The target was a DUF4174 domain-containing protein from an Akkermansiaceae bacterium, and the binder was a 68-residue minibinder.

Target sequence: MGYIASILVFITSMACAGEQIADFQWNSRLLVLSGASGEAVARIAADEAGIRERDIKVFVLGGSGAKRFPVPEKLAGEFAERLDPDAGAPMVYLIGKDGRTTLRWPMGEFTLEKLYASIDIMPMRQREMRERGQGAGKPEAP

Starting design: NEDEELLELFLKIMKDMYESGNWDFEKYFEKYKDELEKFGIKDYYDYAKKGQKLVKKYGVNLDEEFPS

Predicted starting complex, target first:
Amino acid sequence: MGYIASILVFITSMACAGEQIADFQWNSRLLVLSGASGEAVARIAADEAGIRERDIKVFVLGGSGAKRFPVPEKLAGEFAERLDPDAGAPMVYLIGKDGRTTLRWPMGEFTLEKLYASIDIMPMRQREMRERGQGAGKPEAP
Amino acid sequence: NEDEELLELFLKIMKDMYESGNWDFEKYFEKYKDELEKFGIKDYYDYAKKGQKLVKKYGVNLDEEFPS
């Protein structure tokens, strides 16, 4: 009885947010770490405000911090197919709000400063900052 | 002056990405690498930092130049 009802509810609620890259399009930027170092994970975790301000969702596919930044199994499969199907060296990937891979860094070359500079120069991010009043230089009086 | 020339290059590259509908900054940095090297820009991070300073200095509003 309960299992049948649960199955029907599950089937009708099949469109779970966050199981496909497309589910994040136009809402979030995706920061995907493959073979994550403890240092990279710690720096990301330490600047929650900078991450949230830029609408970033963080996912660790392997290495340090996979429990802190878990990825649903289906989404992990999509990341593996899109980003690094023959993974060798540890990498960090940025997928923009348009759902396309914008940048990649070797793990040892990645910093939040580089990430934020890359995002903050984009026209869409510039609009976000103006509309949200985040570091916008736009005068309220001409 | 050199800052105005670099700003023109920066906007040229941004326009190319905008018209293509593809914001693959790594690809477009490699496409314009020789031109960027003339201004001492060695990687995308340096490009992004200098670009930010130039658009601020000259009052360029990127979201008005390249509306989405």

All structures and effects described here were computed, with outcomes taken from a model's rating of the predicted interface and none from experiment.

The starting design lay across a target strand (T102 to R104) and the helical stretch beyond it. In binder helix 2, F25 made a backbone hydrogen bond with target T102, and E26 formed a salt bridge with target R104. Helix 3 set Y44, Y45, A48 and Q52 against target L103 and the surface from E113 to I121. Binder F10, M14, W23, L62 and F66 surrounded the hydrophobic target patch of I121, M122 and P123, while binder D63 paired with target R130.

## Candidate 1: F10→L and E26→N

Predicted affinity rose with F10→L and E26→N. L10 gave up the phenylalanine's contact with target I121, which binder A48 now touched. N26 exchanged the salt bridge to target R104 for a hydrogen bond to its backbone. A short amide may suit this strand edge, although neither mutation was tested alone. Both were carried into the new lead.

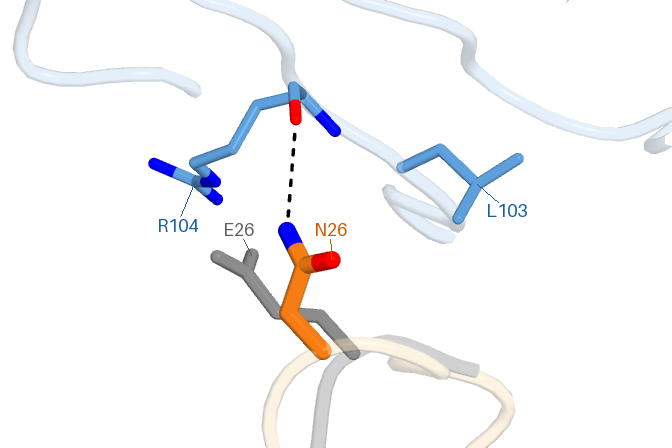
E26→N near target L103 and R104, with the old side chain in gray, the new one in orange and target residues in blue. In every panel, a dashed line is a polar contact in that particular model; some don't hold up in repeat predictions, and the text doesn't count them.

## Candidate 2: N26→Q and A48→E

N26→Q with A48→E was predicted to be harmful. The binder adopted a different pose, and Q26 lost the bond to target R104. A48 had fitted against target A117 and I121, whereas E48 only grazed D120, Q126 and M129. A long, charged side chain may be hard to accommodate in alanine's hydrophobic spot.

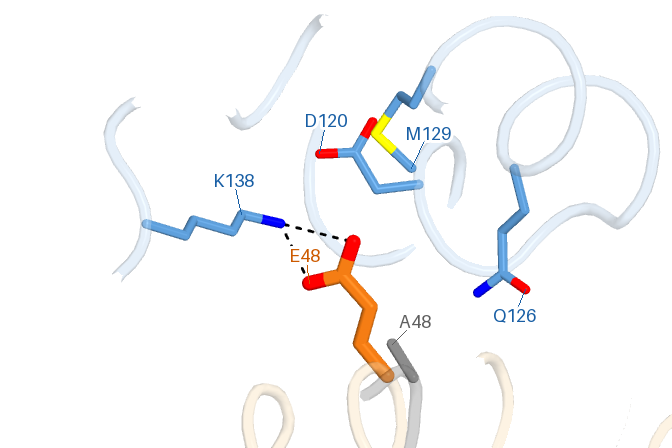
A48→E with target D120, Q126, M129 and K138, the old binder overlaid on the new pose.

## Candidate 3: D63→E

D63→E was expected to give a weaker binder. Like the aspartate, this loop glutamate lay against target R127 and formed a salt bridge with R130, so the contacts did not explain the decline.

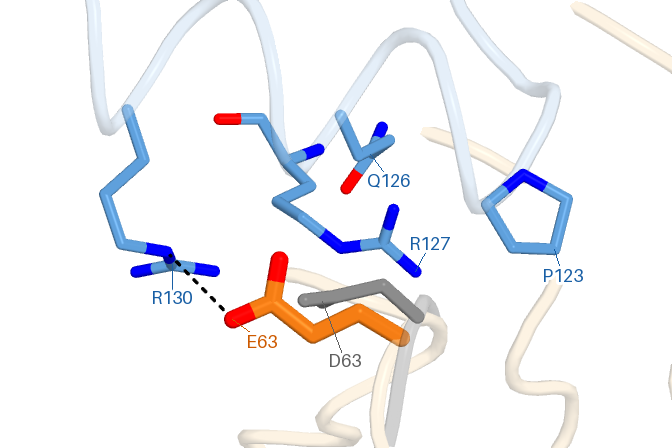
D63→E beside target P123, Q126, R127 and R130.

## Candidate 4: Y44→R

Y44→R was predicted to diminish binding sharply. The tyrosine had rested on target L103 and S118, while the arginine reached for W105 and the R104 backbone. Binder F25 also lost its backbone bond to target T102. The ring's packing probably helped seat the binder against the strand.

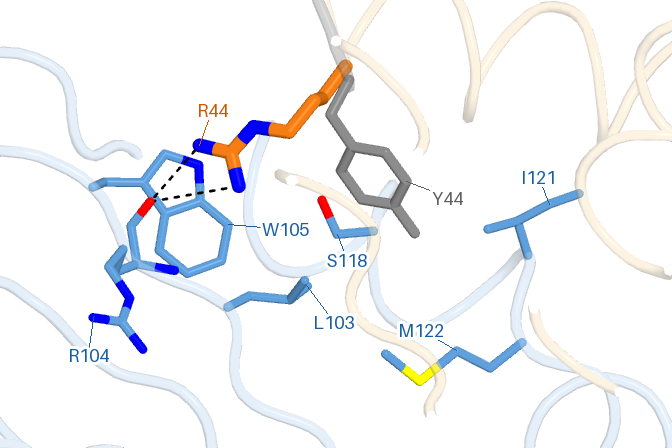
Y44→R among target L103, R104, W105, S118, I121 and M122.

## Candidate 5: D63→F

Predicted affinity fell steeply with D63→F. The pose changed, and the ring settled on target W26 and M124, away from R127 and R130. Losing the acid that complemented those arginines was a plausible cause, though D63→E had shown that charge alone was insufficient.

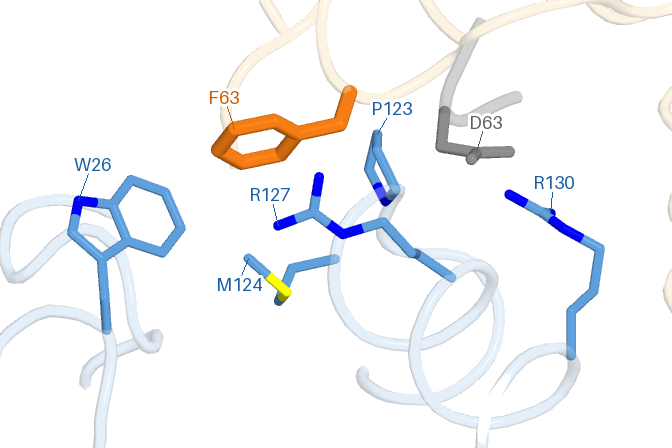
D63→F with target W26, P123, M124, R127 and R130.

## Candidate 6: W23→F and Q52→L

Together, W23→F and Q52→L were predicted to destabilize the complex. The smaller ring at 23 left target P123 for T101, and L52 added target A117 to its contacts with D120 and I121. Binder F25 lost its hold on target T102 and L103, which may have outweighed the extra packing.

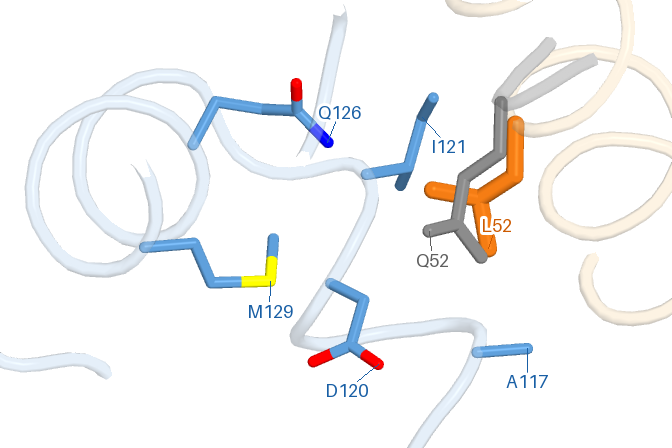
Q52→L near target A117, D120, I121, Q126 and M129.

## Candidate 7: N26→D and F66→E

The N26→D, F66→E candidate was expected to be a much weaker binder. The model could not place it reliably, so its contacts were unknown. The mutations removed an amide that had bonded to the target R104 backbone and a ring that had covered target P123, and either loss could have mattered.

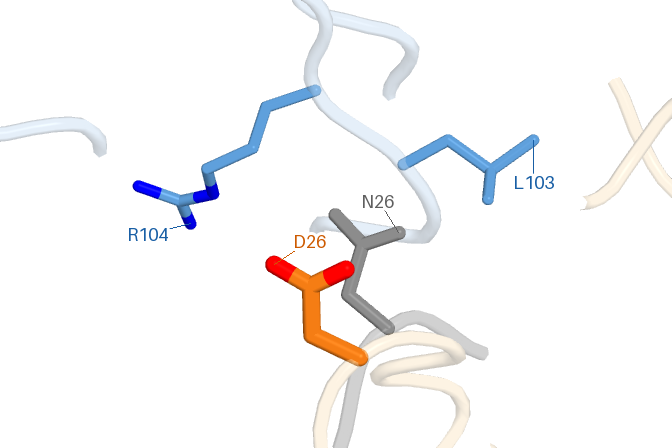
N26→D by target L103 and R104, with the variant overlaid on the earlier design's pose.

## Candidate 8: F25→H and E65→L

F25→H plus E65→L was predicted to boost binding. H25 kept the backbone bond to target T102 and the contact with L103, while its packing moved from T102 to M122. A compact, more polar ring may fit well there. Position 65 made no lasting target contact before or after, but an indirect contribution remained possible. This candidate became the current lead.

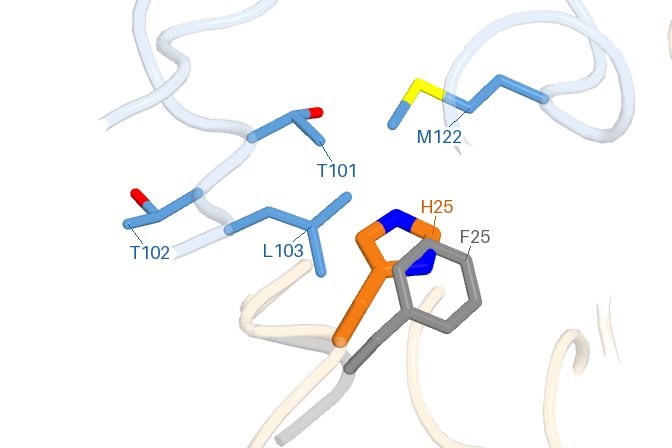
F25→H beside target T101, T102, L103 and M122.

## Candidate 9: M14→Y

M14→Y, in helix 1, was predicted to be very harmful. Methionine had touched both target I121 and P123, but tyrosine reached only P123, and binder W23 and F66 both came off that proline. The rigid ring probably disturbed a cluster that the flexible methionine could fit into.

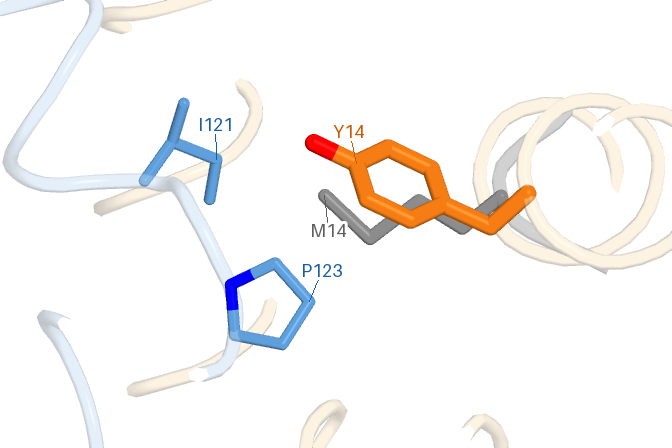
M14→Y next to target I121 and P123.

## Candidate 10: N26→E and Y44→F

With N26→E and Y44→F, predicted affinity fell. E26 regained the salt bridge to target R104 and made a backbone bond with T102, but lost asparagine's bond to the R104 backbone. F44 retained target L103 and S118 and added I121. The new contacts evidently did not compensate for losing the amide, the tyrosine hydroxyl or both.

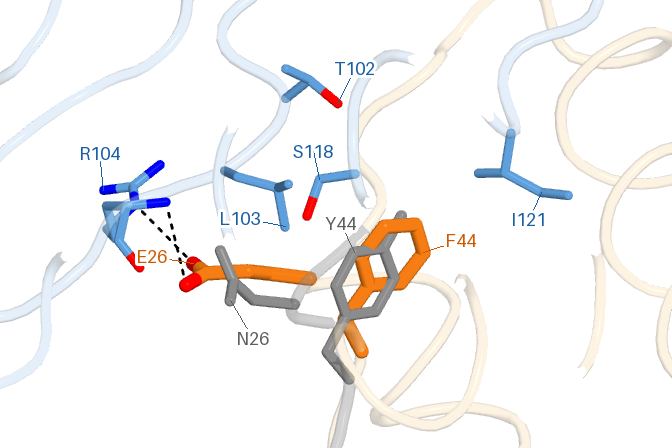
N26→E and Y44→F with target T102, L103, R104, S118 and I121.

## Candidate 11: W23→Q and N26→Q

W23→Q and N26→Q were predicted to destabilize the complex severely. Q23 bonded to target T102 through its backbone but no longer covered P123. Q26 preserved asparagine's contacts and took over the backbone-to-backbone bond with T102 from binder H25. Removing the large indole may have let the binder slip along the strand.

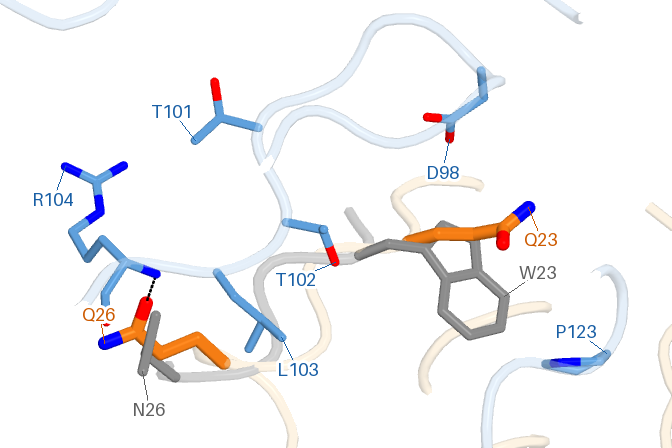
N26→Q and W23→Q with target D98, T101, T102, L103, R104 and P123.

## Candidate 12: N22→D

N22→D was predicted to be helpful. Neither residue at this loop position touched the target consistently. Elsewhere, binder N26 gained another hydrogen bond to target R104, N61 bonded to target R130 and D63 met target P123, while M14 and F66 lost some packing. The effect was presumably indirect, perhaps through loop shape or attraction to the target's arginines. D22 was kept in the current lead.

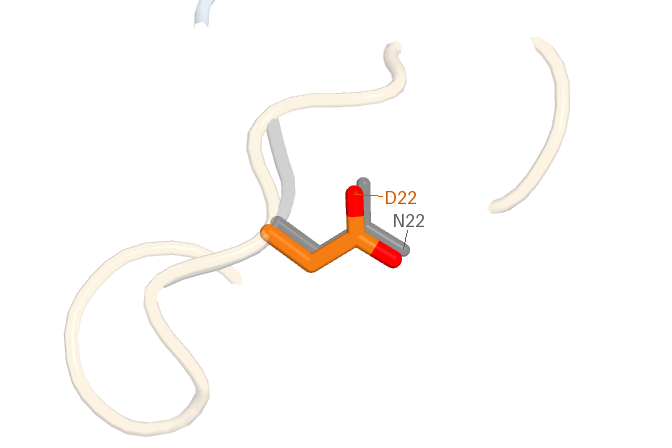
N22→D, with no target residue close enough to be drawn.

## Candidate 13: H25→Y and Q52→E

Combining H25→Y with Q52→E was predicted to diminish binding. Y25 touched more of the target, adding packing on T102, L103 and I121, but binder W23 lost target T101 and T102. Q52 had bonded to the target A117 backbone, whereas E52 sat close to the negatively charged D120 and was probably repelled.

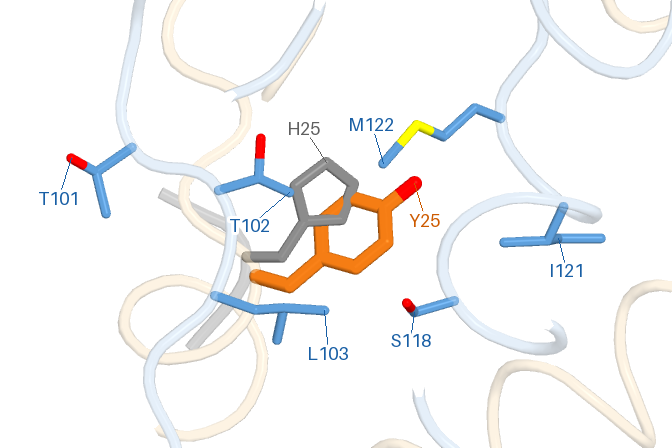
H25→Y among target T101, T102, L103, S118, I121 and M122.

## Candidate 14: G21→F and L62→Y

Predicted affinity dropped markedly after G21→F and L62→Y. F21 found no stable partner, and Y62 traded target I121 for Q126 while staying on P123. Binder W23 lost target T101 and T102, and D24 lost its salt bridge to target R104. Replacing the flexible glycine may have distorted that loop, although Y62 could also have been responsible.

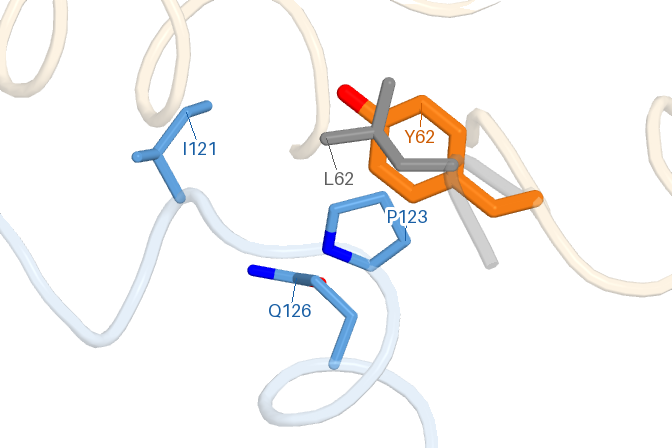
L62→Y near target I121, P123 and Q126.

## Candidate 15: D24→E and N26→E

D24→E with N26→E was expected to make a far weaker binder. E24 turned from target R104 to R100. E26 took over the R104 salt bridge and replaced binder W23 in bonding to the target T102 backbone, but lacked asparagine's hydrogen bonds to R104. The longer side chains seemed to misalign the binder on the strand.

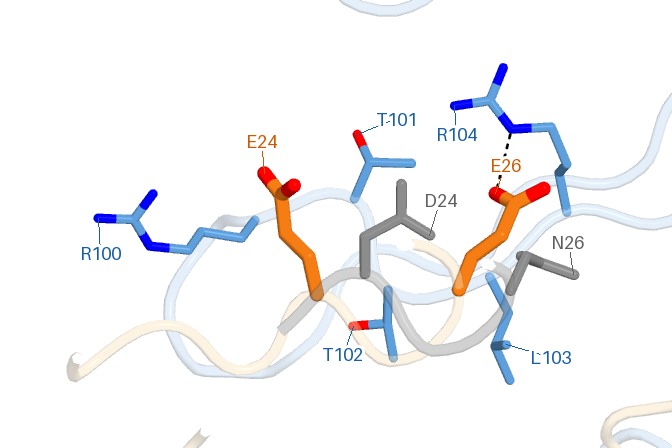
N26→E and D24→E along target R100, T101, T102, L103 and R104.

## Candidate 16: H25→W and A48→L

H25→W and A48→L were predicted to be strongly harmful as a pair. W25 moved from target M122 to L103, and L48 from target A117 to I121. The pose shifted, pulling binder M14 and W23 off target P123. Added bulk at either position may have prevented a close fit.

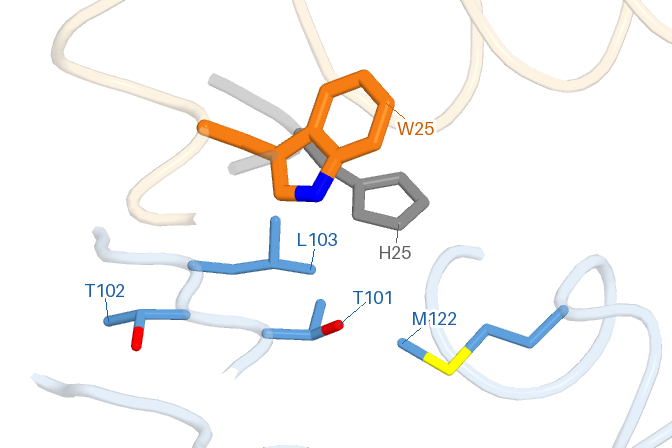
H25→W beside target T101, T102, L103 and M122.

## Candidate 17: G51→Y

G51→Y, in helix 3, was predicted to destabilize the complex substantially. Tyrosine lay against target I121, which glycine had only brushed. However, binder W23 lost target T101 and T102, and N26 lost target L103. The ring may have acted as a wedge, loosening the contacts along the strand.

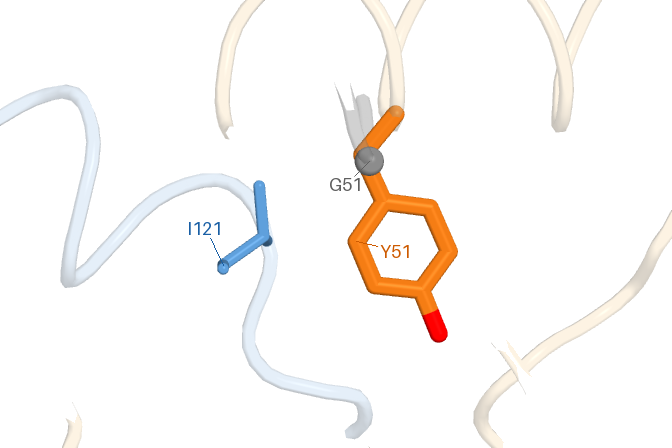
G51→Y against target I121.

## Candidate 18: L62→I

L62→I lowered predicted affinity. Isoleucine kept target I121 and P123 and added Q126, but binder M14 left target P123 and W23 lost its backbone-to-backbone bond with target T102. Branching closer to the backbone may have been enough to rearrange the hydrophobic cluster.

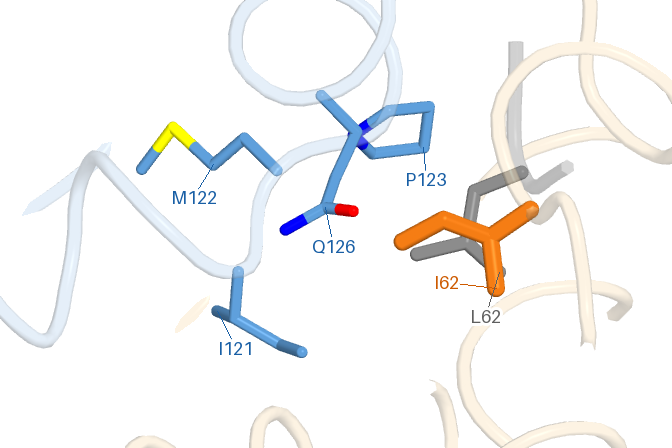
L62→I with target I121, M122, P123 and Q126.

## Candidate 19: H25→S and V55→Y

H25→S alongside V55→Y was predicted to diminish binding greatly. S25 touched target L103 but lost M122 and the T102 backbone bond, while Y55 scarcely reached target I121, where valine had sat. The pose shifted and binder D24 lost target R104. Serine may have been too small for its site, or tyrosine too large.

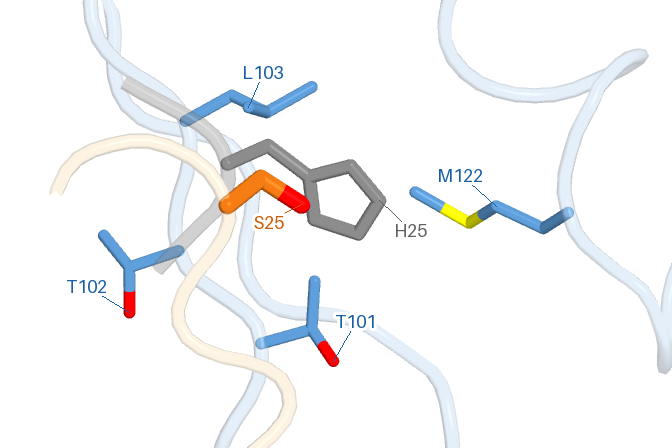
H25→S near target T101, T102, L103 and M122.

## The best design

Candidate 12 was the best overall and was expected to be a much stronger binder than the starting design. It carried F10→L, N22→D, F25→H, E26→N and E65→L, and its interface was predicted with confidence.

Final sequence: NEDEELLELLLKIMKDMYESGDWDHNKYFEKYKDELEKFGIKDYYDYAKKGQKLVKKYGVNLDELFPS

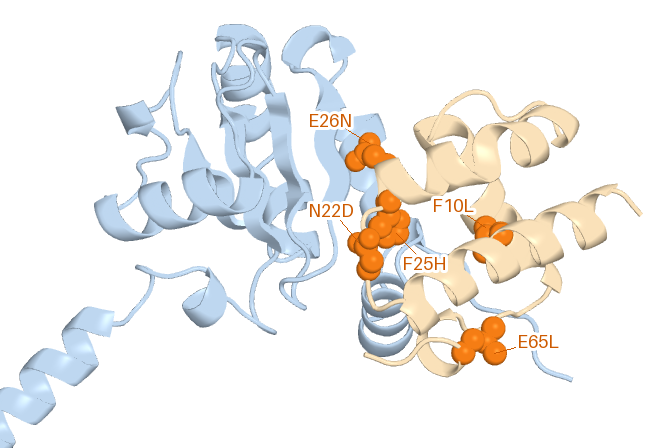
The final complex, with the target in pale blue, the binder in pale orange and side chains that differ from the start as orange spheres.

## What the predictions favored

Along the target strand, the predictions favored binder W23 and H25 making backbone bonds to T102, with the tryptophan reaching P123 and the histidine touching M122. Target R104 was best served by a short acid at binder 24 and asparagine at 26. These preferences came from paired mutations and were therefore tentative. Aspartate at 22 was favored on its own, despite making no direct contact.

Around target A117, I121 and P123, the favored binder had a close-fitting surface of flexible M14, small A48 and G51, and aliphatic V55 and L62. It also had tyrosine at 44 on target L103 and S118, neutral Q52 beside target D120, and aspartate at 63 facing target R127 and R130. Binder Y45 covered target E113, K114 and A117 but was never varied.

The predictions argued against large rings at binder 14, 51 and 63, arginine at 44, and probably acids at 48 and 52. Even the conservative D63→E and L62→I were disfavored. Extra packing at one position often came with lost bonds to the target strand, so the predictions favored keeping that alignment over adding bulk.